# Mutating a minibinder against a Kribbella cupin domain-containing protein

The target is a cupin domain-containing protein from Kribbella.

Target sequence: MHKISGAGEFKHELPSHYVDQLTTKSLSVGTYSIPVGETDDQQPHREDEIYVVTTGRATLVTPSRTELIGPGDVLFVPAEEPHRFVDVTEDLALLVFFAPPYTGRHPDLPHPADAS

Starting binder sequence: NELLRRARDFLENGGDLEDFFMLAQQDPDVMRLHVLYHRNTPEGASDAERREAGAIAIEELDEIERRQ

The two are predicted to dock like this:
């Protein structure tokens, strides 16, 4: 078994910071932090995602939905679904679970053409 | 404002939700319209409910344009 102390805490060191916490054969877990006044600039992922809001308040937006979010909320985003956290009113920290495991982020890389 | 014009077209006439979201990602005012529209169109919303949500968002769009 593994314990990661403070994995749900806001990571003050870098804005919009994703910290890898654990990678296994079947899943990975990280911490995603967005300070008040900043925007989420992530790209759609090829993995299914579960977010657990540990602290903070914001809005999660997809092409078809908008949801106010706060501590204790669990959010499922299926693979390839575009989404963005906006209107961050309290420093936002989330645990992010990827299945299959997230292997890396490439900011500024374009998505493959014709994914749908 | 071209992004606001395209947003108005979606809100009046409907269209591709992903296209509207792509506009919203480019402009905070359009993102606010996107949030407002979807706040008023819960899952399973009727065509009449969608038209009403569009009209509500267009009132906000008109206010945004008055401030520009």
């Amino acid at each position: 078994m593994h314990k990661i102390s403070g994995a749900g805490e806001f990571k003050h060191e870098l804005p919009s910071h994703y910290v890898d916490q654990l990678t296994t054969k079947s899943l990975s877990v990280g911490t995603y932090s967005i300070p008040v006044g900043e925007t989420d600039d992530q790209q759609p992922h090829r993995e299914d995602e579960i977010y657990v809001v540990t602290t903070g308040r914001a809005t999660l937006v997809t092409p078809s939905r908008t949801e106010l979010i706060g501590p204790g909320d669990v959010l499922f985003v299926p693979a390839e679904e575009p989404h963005r956290f906006v209107d961050v009113t309290e420093d936002l920290a989330l645990l992010v679970f990827f299945a299959p495991p997230y292997t890396g982020r490439h900011p500024d890389l374009p998505h493959p053409a014709d994914a749908s | 404002n071209e992004l606001l014009r395209r947003a108005r077209d979606f809100l009046e006439n409907g269209g591709d939700l992903e296209d509207f979201f792509m506009l919203a990602q480019q402009d905070p005012d359009v993102m606010r319209l996107h949030v407002l529209y979807h706040r008023n169109t819960p899952e399973g919303a009727s065509d009449a409910e969608r038209r009403e949500a569009g009209a509500i968002a267009i009132e906000e769009l008109d206010e945004i344009e008055r401030r520009q």

Every structure and every verdict on binding here comes from computation, not measurement.

## Round 1: p.Glu18Asp

With p.Glu18Asp, predicted affinity stays about level with that of the starting design, which remains the incumbent. Glu18, on the binder's second helix, rests against the target's loop residue Pro63, and the shorter aspartate does the same. The extra methylene seems to matter little.

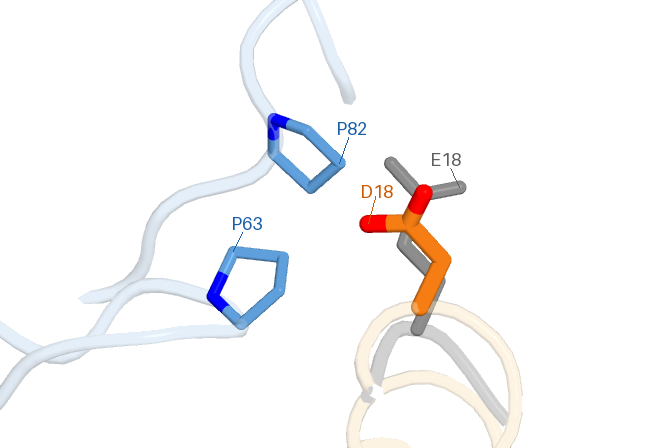
Binder p.Glu18Asp near target Pro63 and Pro82, with the old side chain in gray, the new one in orange and target residues in blue. Dashes in these pictures mark polar contacts in a single prediction; the text goes by what most predictions agree on, which may be fewer bonds.

## Round 2: p.Val35Ser

In the p.Val35Ser variant, predicted recognition of the target is far poorer than in the incumbent. Val35, on the binder's third helix, only grazes target Val61 and Thr66, yet with serine there is no reliable docking. Such light contacts hardly explain the loss, though a small polar group may leave nonpolar surface poorly covered. Valine stays.

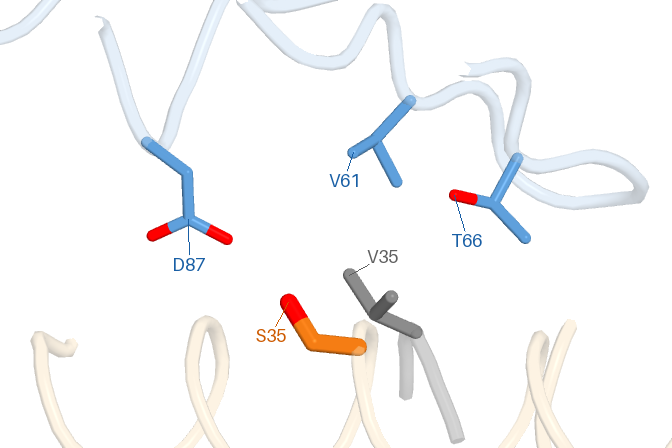
Binder p.Val35Ser, laid onto the earlier design's pose, with target Val61, Thr66 and Asp87.

## Round 3: p.Gln25Asp

Once p.Gln25Asp is introduced, the binder is predicted to hold the target more tightly. Gln25, on the second helix, lies against target Arg84 and makes a hydrogen bond to it involving backbone. Aspartate forms a salt bridge with that arginine instead, and the charge pairing is the likely source of the gain. Elsewhere, binder Glu18 picks up target Pro82, while binder His34 loses its hydrogen bond to the backbone of target Thr62. This variant becomes the incumbent.

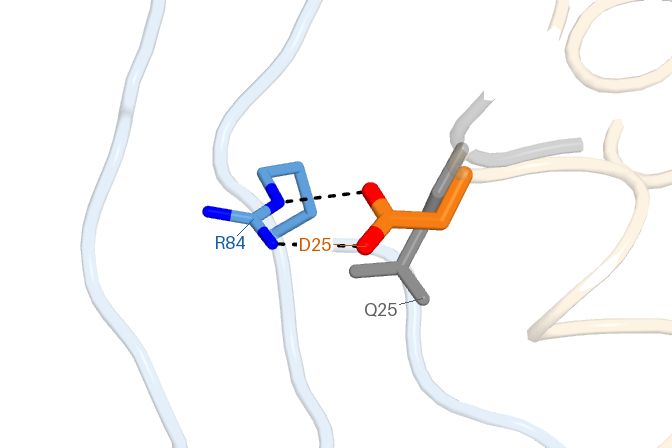
Binder p.Gln25Asp beside target Arg84.

## Round 4: p.His34Leu

For p.His34Leu, modelled affinity improves over the incumbent. His34, on the third helix, now only packs against target Val61 and Pro63, and leucine keeps just the Val61 contact. A histidine with no hydrogen bond to the target is plausibly a poorer neighbour for valine than a fully aliphatic side chain.

Nearby, binder His38 gains a hydrogen bond to target Thr66 and gives up one to the Ser64 backbone, and binder Leu17 leaves Ser64. Leu34 is carried forward with Asp25.

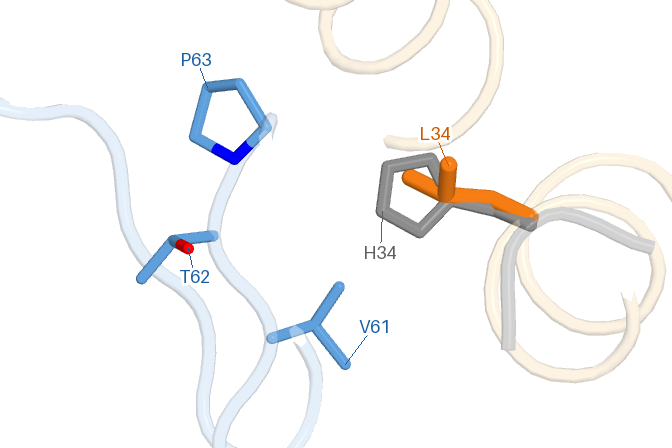
Binder p.His34Leu with target Val61, Thr62 and Pro63.

## Round 5: p.Phe21Leu

The p.Phe21Leu variant is predicted to recognize the target less well than the incumbent. From the second helix, Phe21 spans target Val61, Thr62 and Pro63 on one side and Pro82, His83 and Arg84 on the other. Leucine reaches only Thr62, Pro63 and Pro82, apparently too small to replace the ring. Binder Met22 also loses target Pro82, and added packing between binder Asp25 and target Arg84 does not compensate. Phe21 is kept.

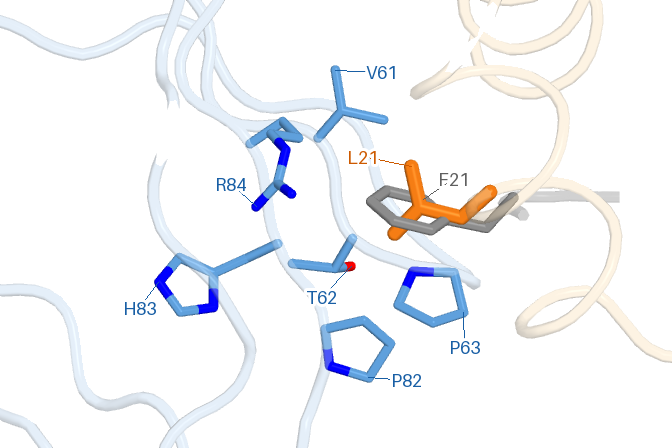
Binder p.Phe21Leu among target Val61, Thr62, Pro63, Pro82, His83 and Arg84.

## Round 6: p.Leu34Phe

With p.Leu34Phe in place, the binder is expected to bind more loosely. Phenylalanine keeps leucine's contact with target Val61 and adds Pro63, so the contacts alone do not account for the decline. The rigid ring may simply fit less comfortably than a branched chain. The incumbent is unchanged.

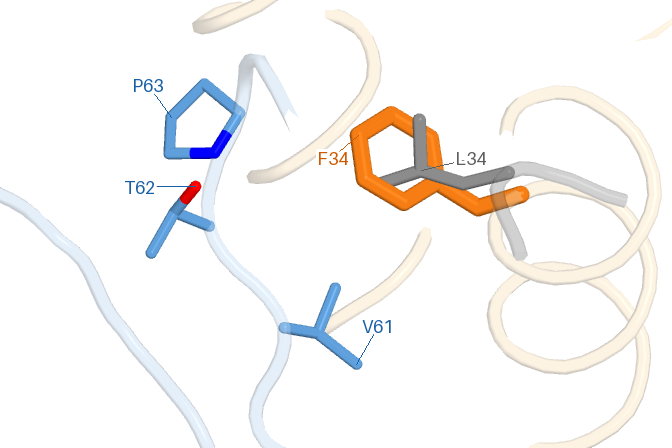
Binder p.Leu34Phe next to target Val61, Thr62 and Pro63.

## Round 7: p.Leu34Glu

For p.Leu34Glu, computed affinity falls far below the incumbent's. Leucine's packing on target Val61 gives way to a complex that cannot be placed with confidence. Pressing a carboxylate against valine would cost it water without supplying a partner, which probably explains the loss. The mutation is dropped.

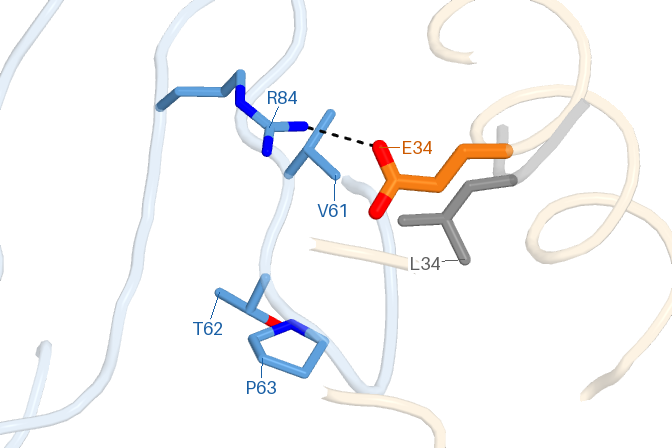
Binder p.Leu34Glu with target Val61, Thr62, Pro63 and Arg84.

## Round 8: p.Leu34Lys

In the p.Leu34Lys variant, predicted recognition is much poorer than in the incumbent. Again no dependable pose emerges, even though lysine has an aliphatic stem to offer target Val61. Since both signs of charge fare badly, the trouble seems to be charge itself against this nonpolar spot. Leu34 stays.

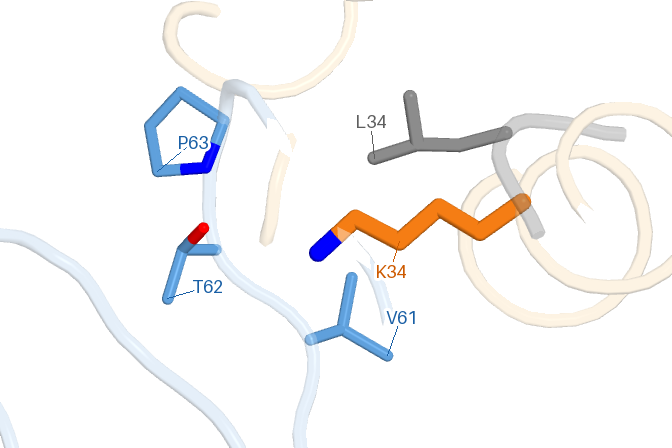
Binder p.Leu34Lys, superposed on the earlier design's pose, with target Val61, Thr62 and Pro63.

## Round 9: p.His38Gln

Carrying p.His38Gln, the binder is predicted to grip the target more loosely. His38, on the third helix, lies along target Ser64, Arg65 and Thr66, and hydrogen-bonds to Thr66 and the Pro63 backbone. Glutamine reproduces all of this and adds a bond to the Thr62 backbone, so the contacts leave the result unexplained. Perhaps the flexible amide pays more to be held in position than the ring does. The incumbent keeps histidine.

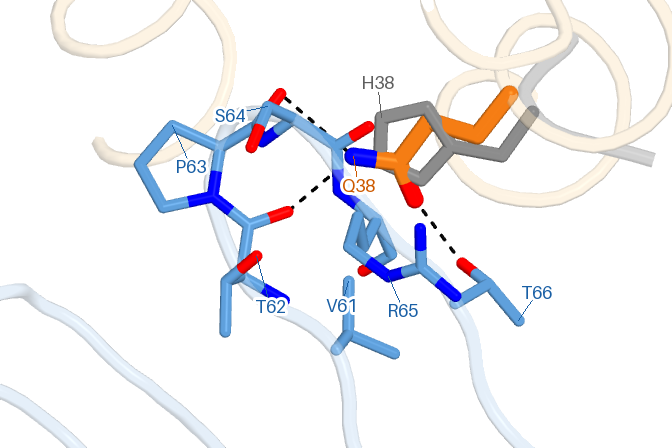
Binder p.His38Gln along the target segment from Val61 to Thr66.

## Round 10: p.Phe21His

With p.Phe21His, modelled affinity is greatly diminished relative to the incumbent. Phenylalanine's broad contact around target Pro63 and Pro82 is replaced by no trustworthy arrangement at all. Histidine is aromatic, but smaller and much more polar. Since leucine costs less, the site appears to need hydrophobicity first and size as well. Phe21 remains.

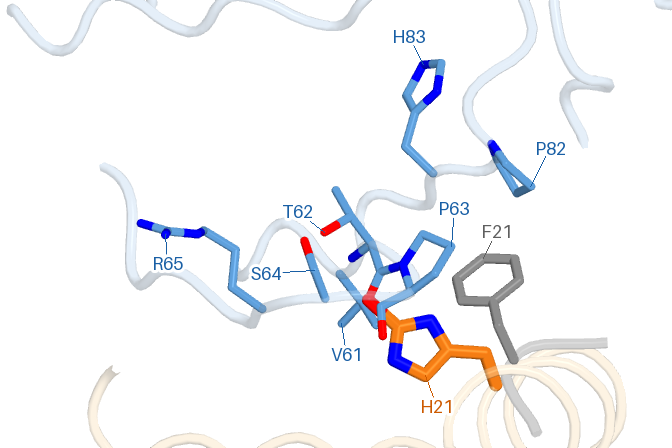
Binder p.Phe21His with target residues Val61 to Arg65, Pro82 and His83.

## Round 11: p.Leu34Ala

The p.Leu34Ala variant is predicted to recognize the target far less well than the incumbent, and its docking is uncertain. A methyl group probably cannot cover target Val61 as leucine does. Being nonpolar therefore seems insufficient here without enough bulk, and the mutation is set aside.

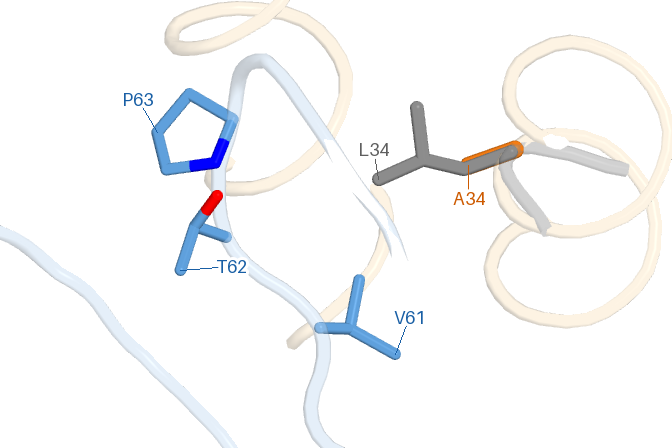
Binder p.Leu34Ala, overlaid on the earlier design's pose, with target Val61, Thr62 and Pro63.

## Round 12: p.His38Ser

Once p.His38Ser is made, the binder is expected to hold on less tightly. Serine preserves the hydrogen bond to target Thr66 but loses the bond to the Pro63 backbone and the packing along Ser64, Arg65 and Thr66. It looks too short to do histidine's whole job. Binder Leu17 regains target Ser64, but the incumbent stands.

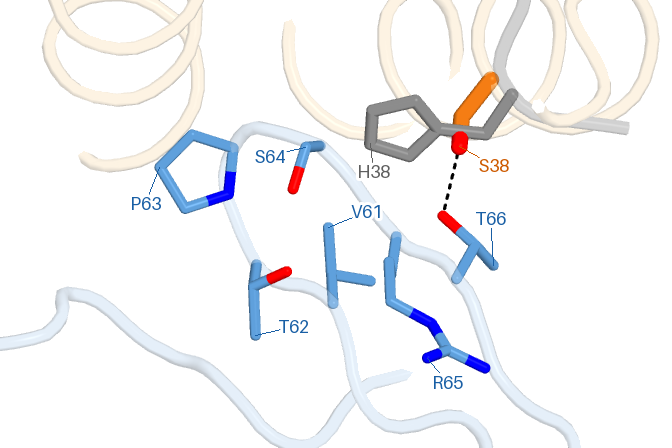
Binder p.His38Ser facing target residues Val61 to Thr66.

## Round 13: p.Val35Met

For p.Val35Met, predicted affinity rises above the incumbent's. Val35 by now packs on target Thr66 alone, whereas methionine extends across the strand residues Val61, Thr66 and Val86. Its long, flexible, nonpolar chain presumably fills space that valine leaves open, which also fits serine's poor showing. Binder Leu17 recovers target Ser64, and binder His38 adds a hydrogen bond to the backbone of target Arg65. Met35 joins Asp25 and Leu34 in the new incumbent.

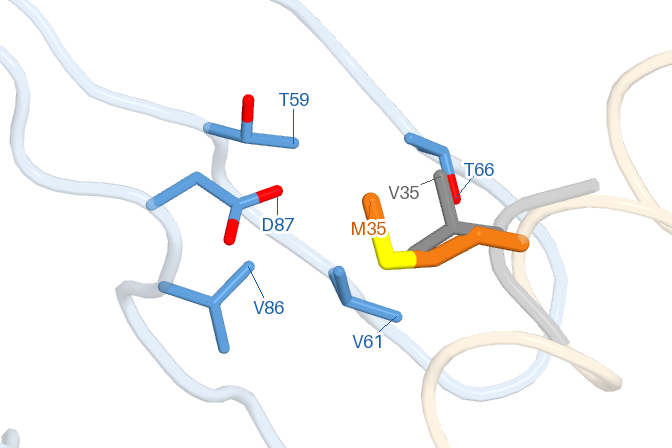
Binder p.Val35Met with target Thr59, Val61, Thr66, Val86 and Asp87.

## Round 14: p.His38Phe

In the p.His38Phe variant, computed recognition is far poorer than in the incumbent, and no convincing pose is found. His38 hydrogen-bonds to target Thr66 and the backbone of Pro63 and Arg65. Phenylalanine's larger ring can make none of those bonds and may also crowd the loop. His38 is retained.

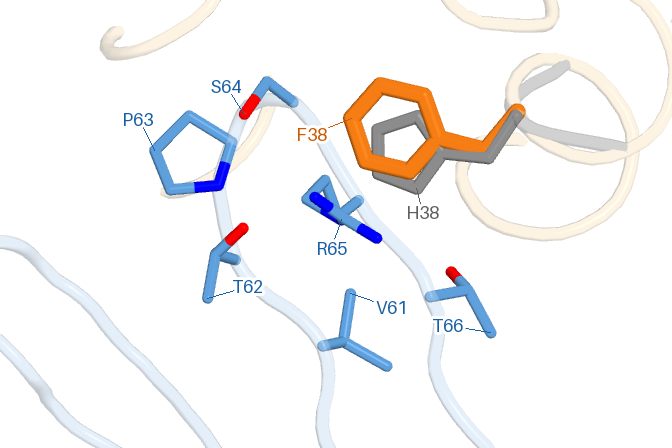
Binder p.His38Phe, placed on the earlier design's pose, with target residues Val61 to Thr66.

## Round 15: p.Met35Leu

With p.Met35Leu, the binder is predicted to bind more weakly. Leucine keeps target Val61 and Thr66 but falls short of Val86, and binder His38 loses its bond to the backbone of target Arg65. Both side chains are hydrophobic, so methionine's advantage probably lies in its unbranched reach. Met35 stays.

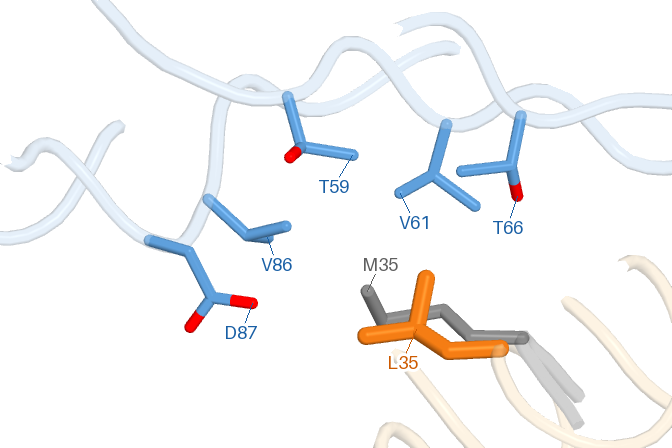
Binder p.Met35Leu near target Thr59, Val61, Thr66, Val86 and Asp87.

## Round 16: p.His38Tyr

For p.His38Tyr, expected affinity drops far below the incumbent's. Tyrosine does dock, packing from target Pro63 to Thr66 and hydrogen-bonding to the backbone of Thr62 and Pro63, but histidine's bonds to Arg65 and Thr66 are gone. Binder Leu17 loses target Pro63 and Ser64, and binder Met35 trades target Thr66 for Thr59. These shifts suggest that the bulky ring pushes its neighbours out of place. The incumbent is kept.

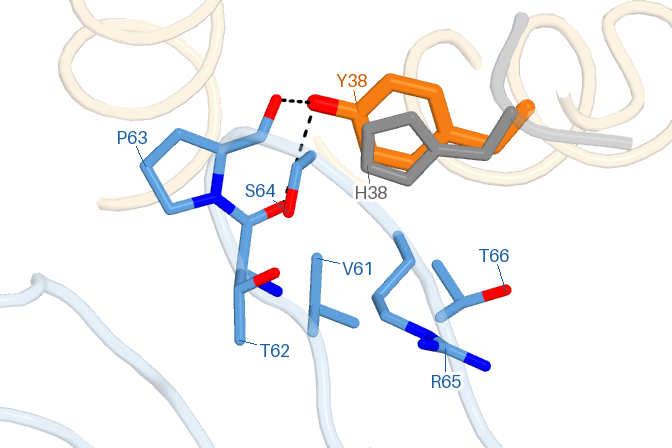
Binder p.His38Tyr against target residues Val61 to Thr66.

## Round 17: p.Met22Ile

In the p.Met22Ile variant, predicted recognition is about equal to the incumbent's. Met22, on the second helix, touches target Pro82, while isoleucine makes no persistent contact with the target. That touch apparently contributes little, and the incumbent keeps methionine.

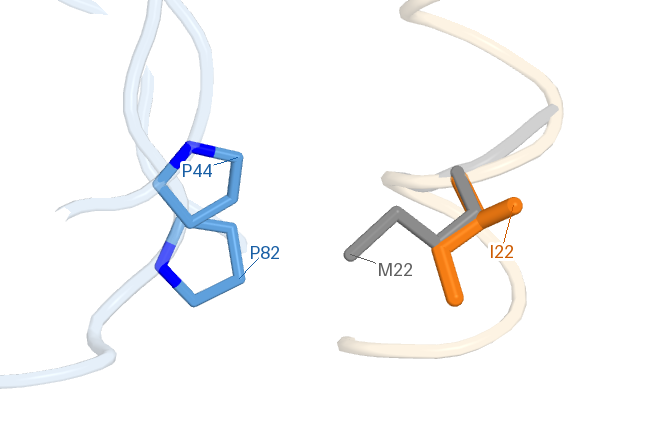
Binder p.Met22Ile with target Pro44 and Pro82.

## The resulting design

The best design carries p.Gln25Asp, p.His34Leu and p.Val35Met. It is predicted to bind far better than the starting design, and its interface is modelled with confidence.

Final binder sequence: NELLRRARDFLENGGDLEDFFMLADQDPDVMRLLMLYHRNTPEGASDAERREAGAIAIEELDEIERRQ

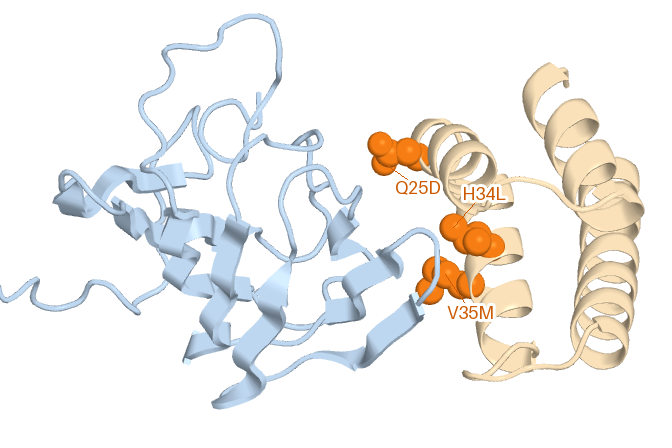
The whole final complex, with the target in pale blue, the binder in pale orange and the side chains that differ from the start as orange spheres.

## What this target wants from a binder

The predictions favor well-fitted nonpolar side chains over target Val61, Pro63, Pro82 and Val86. Binder position 21 does best with phenylalanine, bridging the Pro63 and Pro82 loops. Position 34 prefers leucine against Val61, and position 35 prefers methionine, long enough to reach Val86. Binder Leu17 and Met31 add packing on Pro63 and Ser64, and on Val61, Arg84 and Val86, respectively, though neither is varied here.

Alongside this patch, the predictions favor specific polar partners: aspartate at binder position 25 for target Arg84, and histidine at 38 for Thr66 and the backbone of Pro63 and Arg65. Binder positions 18 and 22 tolerate the conservative changes tried.

The computed penalties are heaviest for a charge or alanine at binder position 34, histidine at 21, serine at 35, and phenylalanine or tyrosine at 38. Extra contacts are no guarantee either: Phe34 and Gln38 each add to the interface and still lower predicted affinity.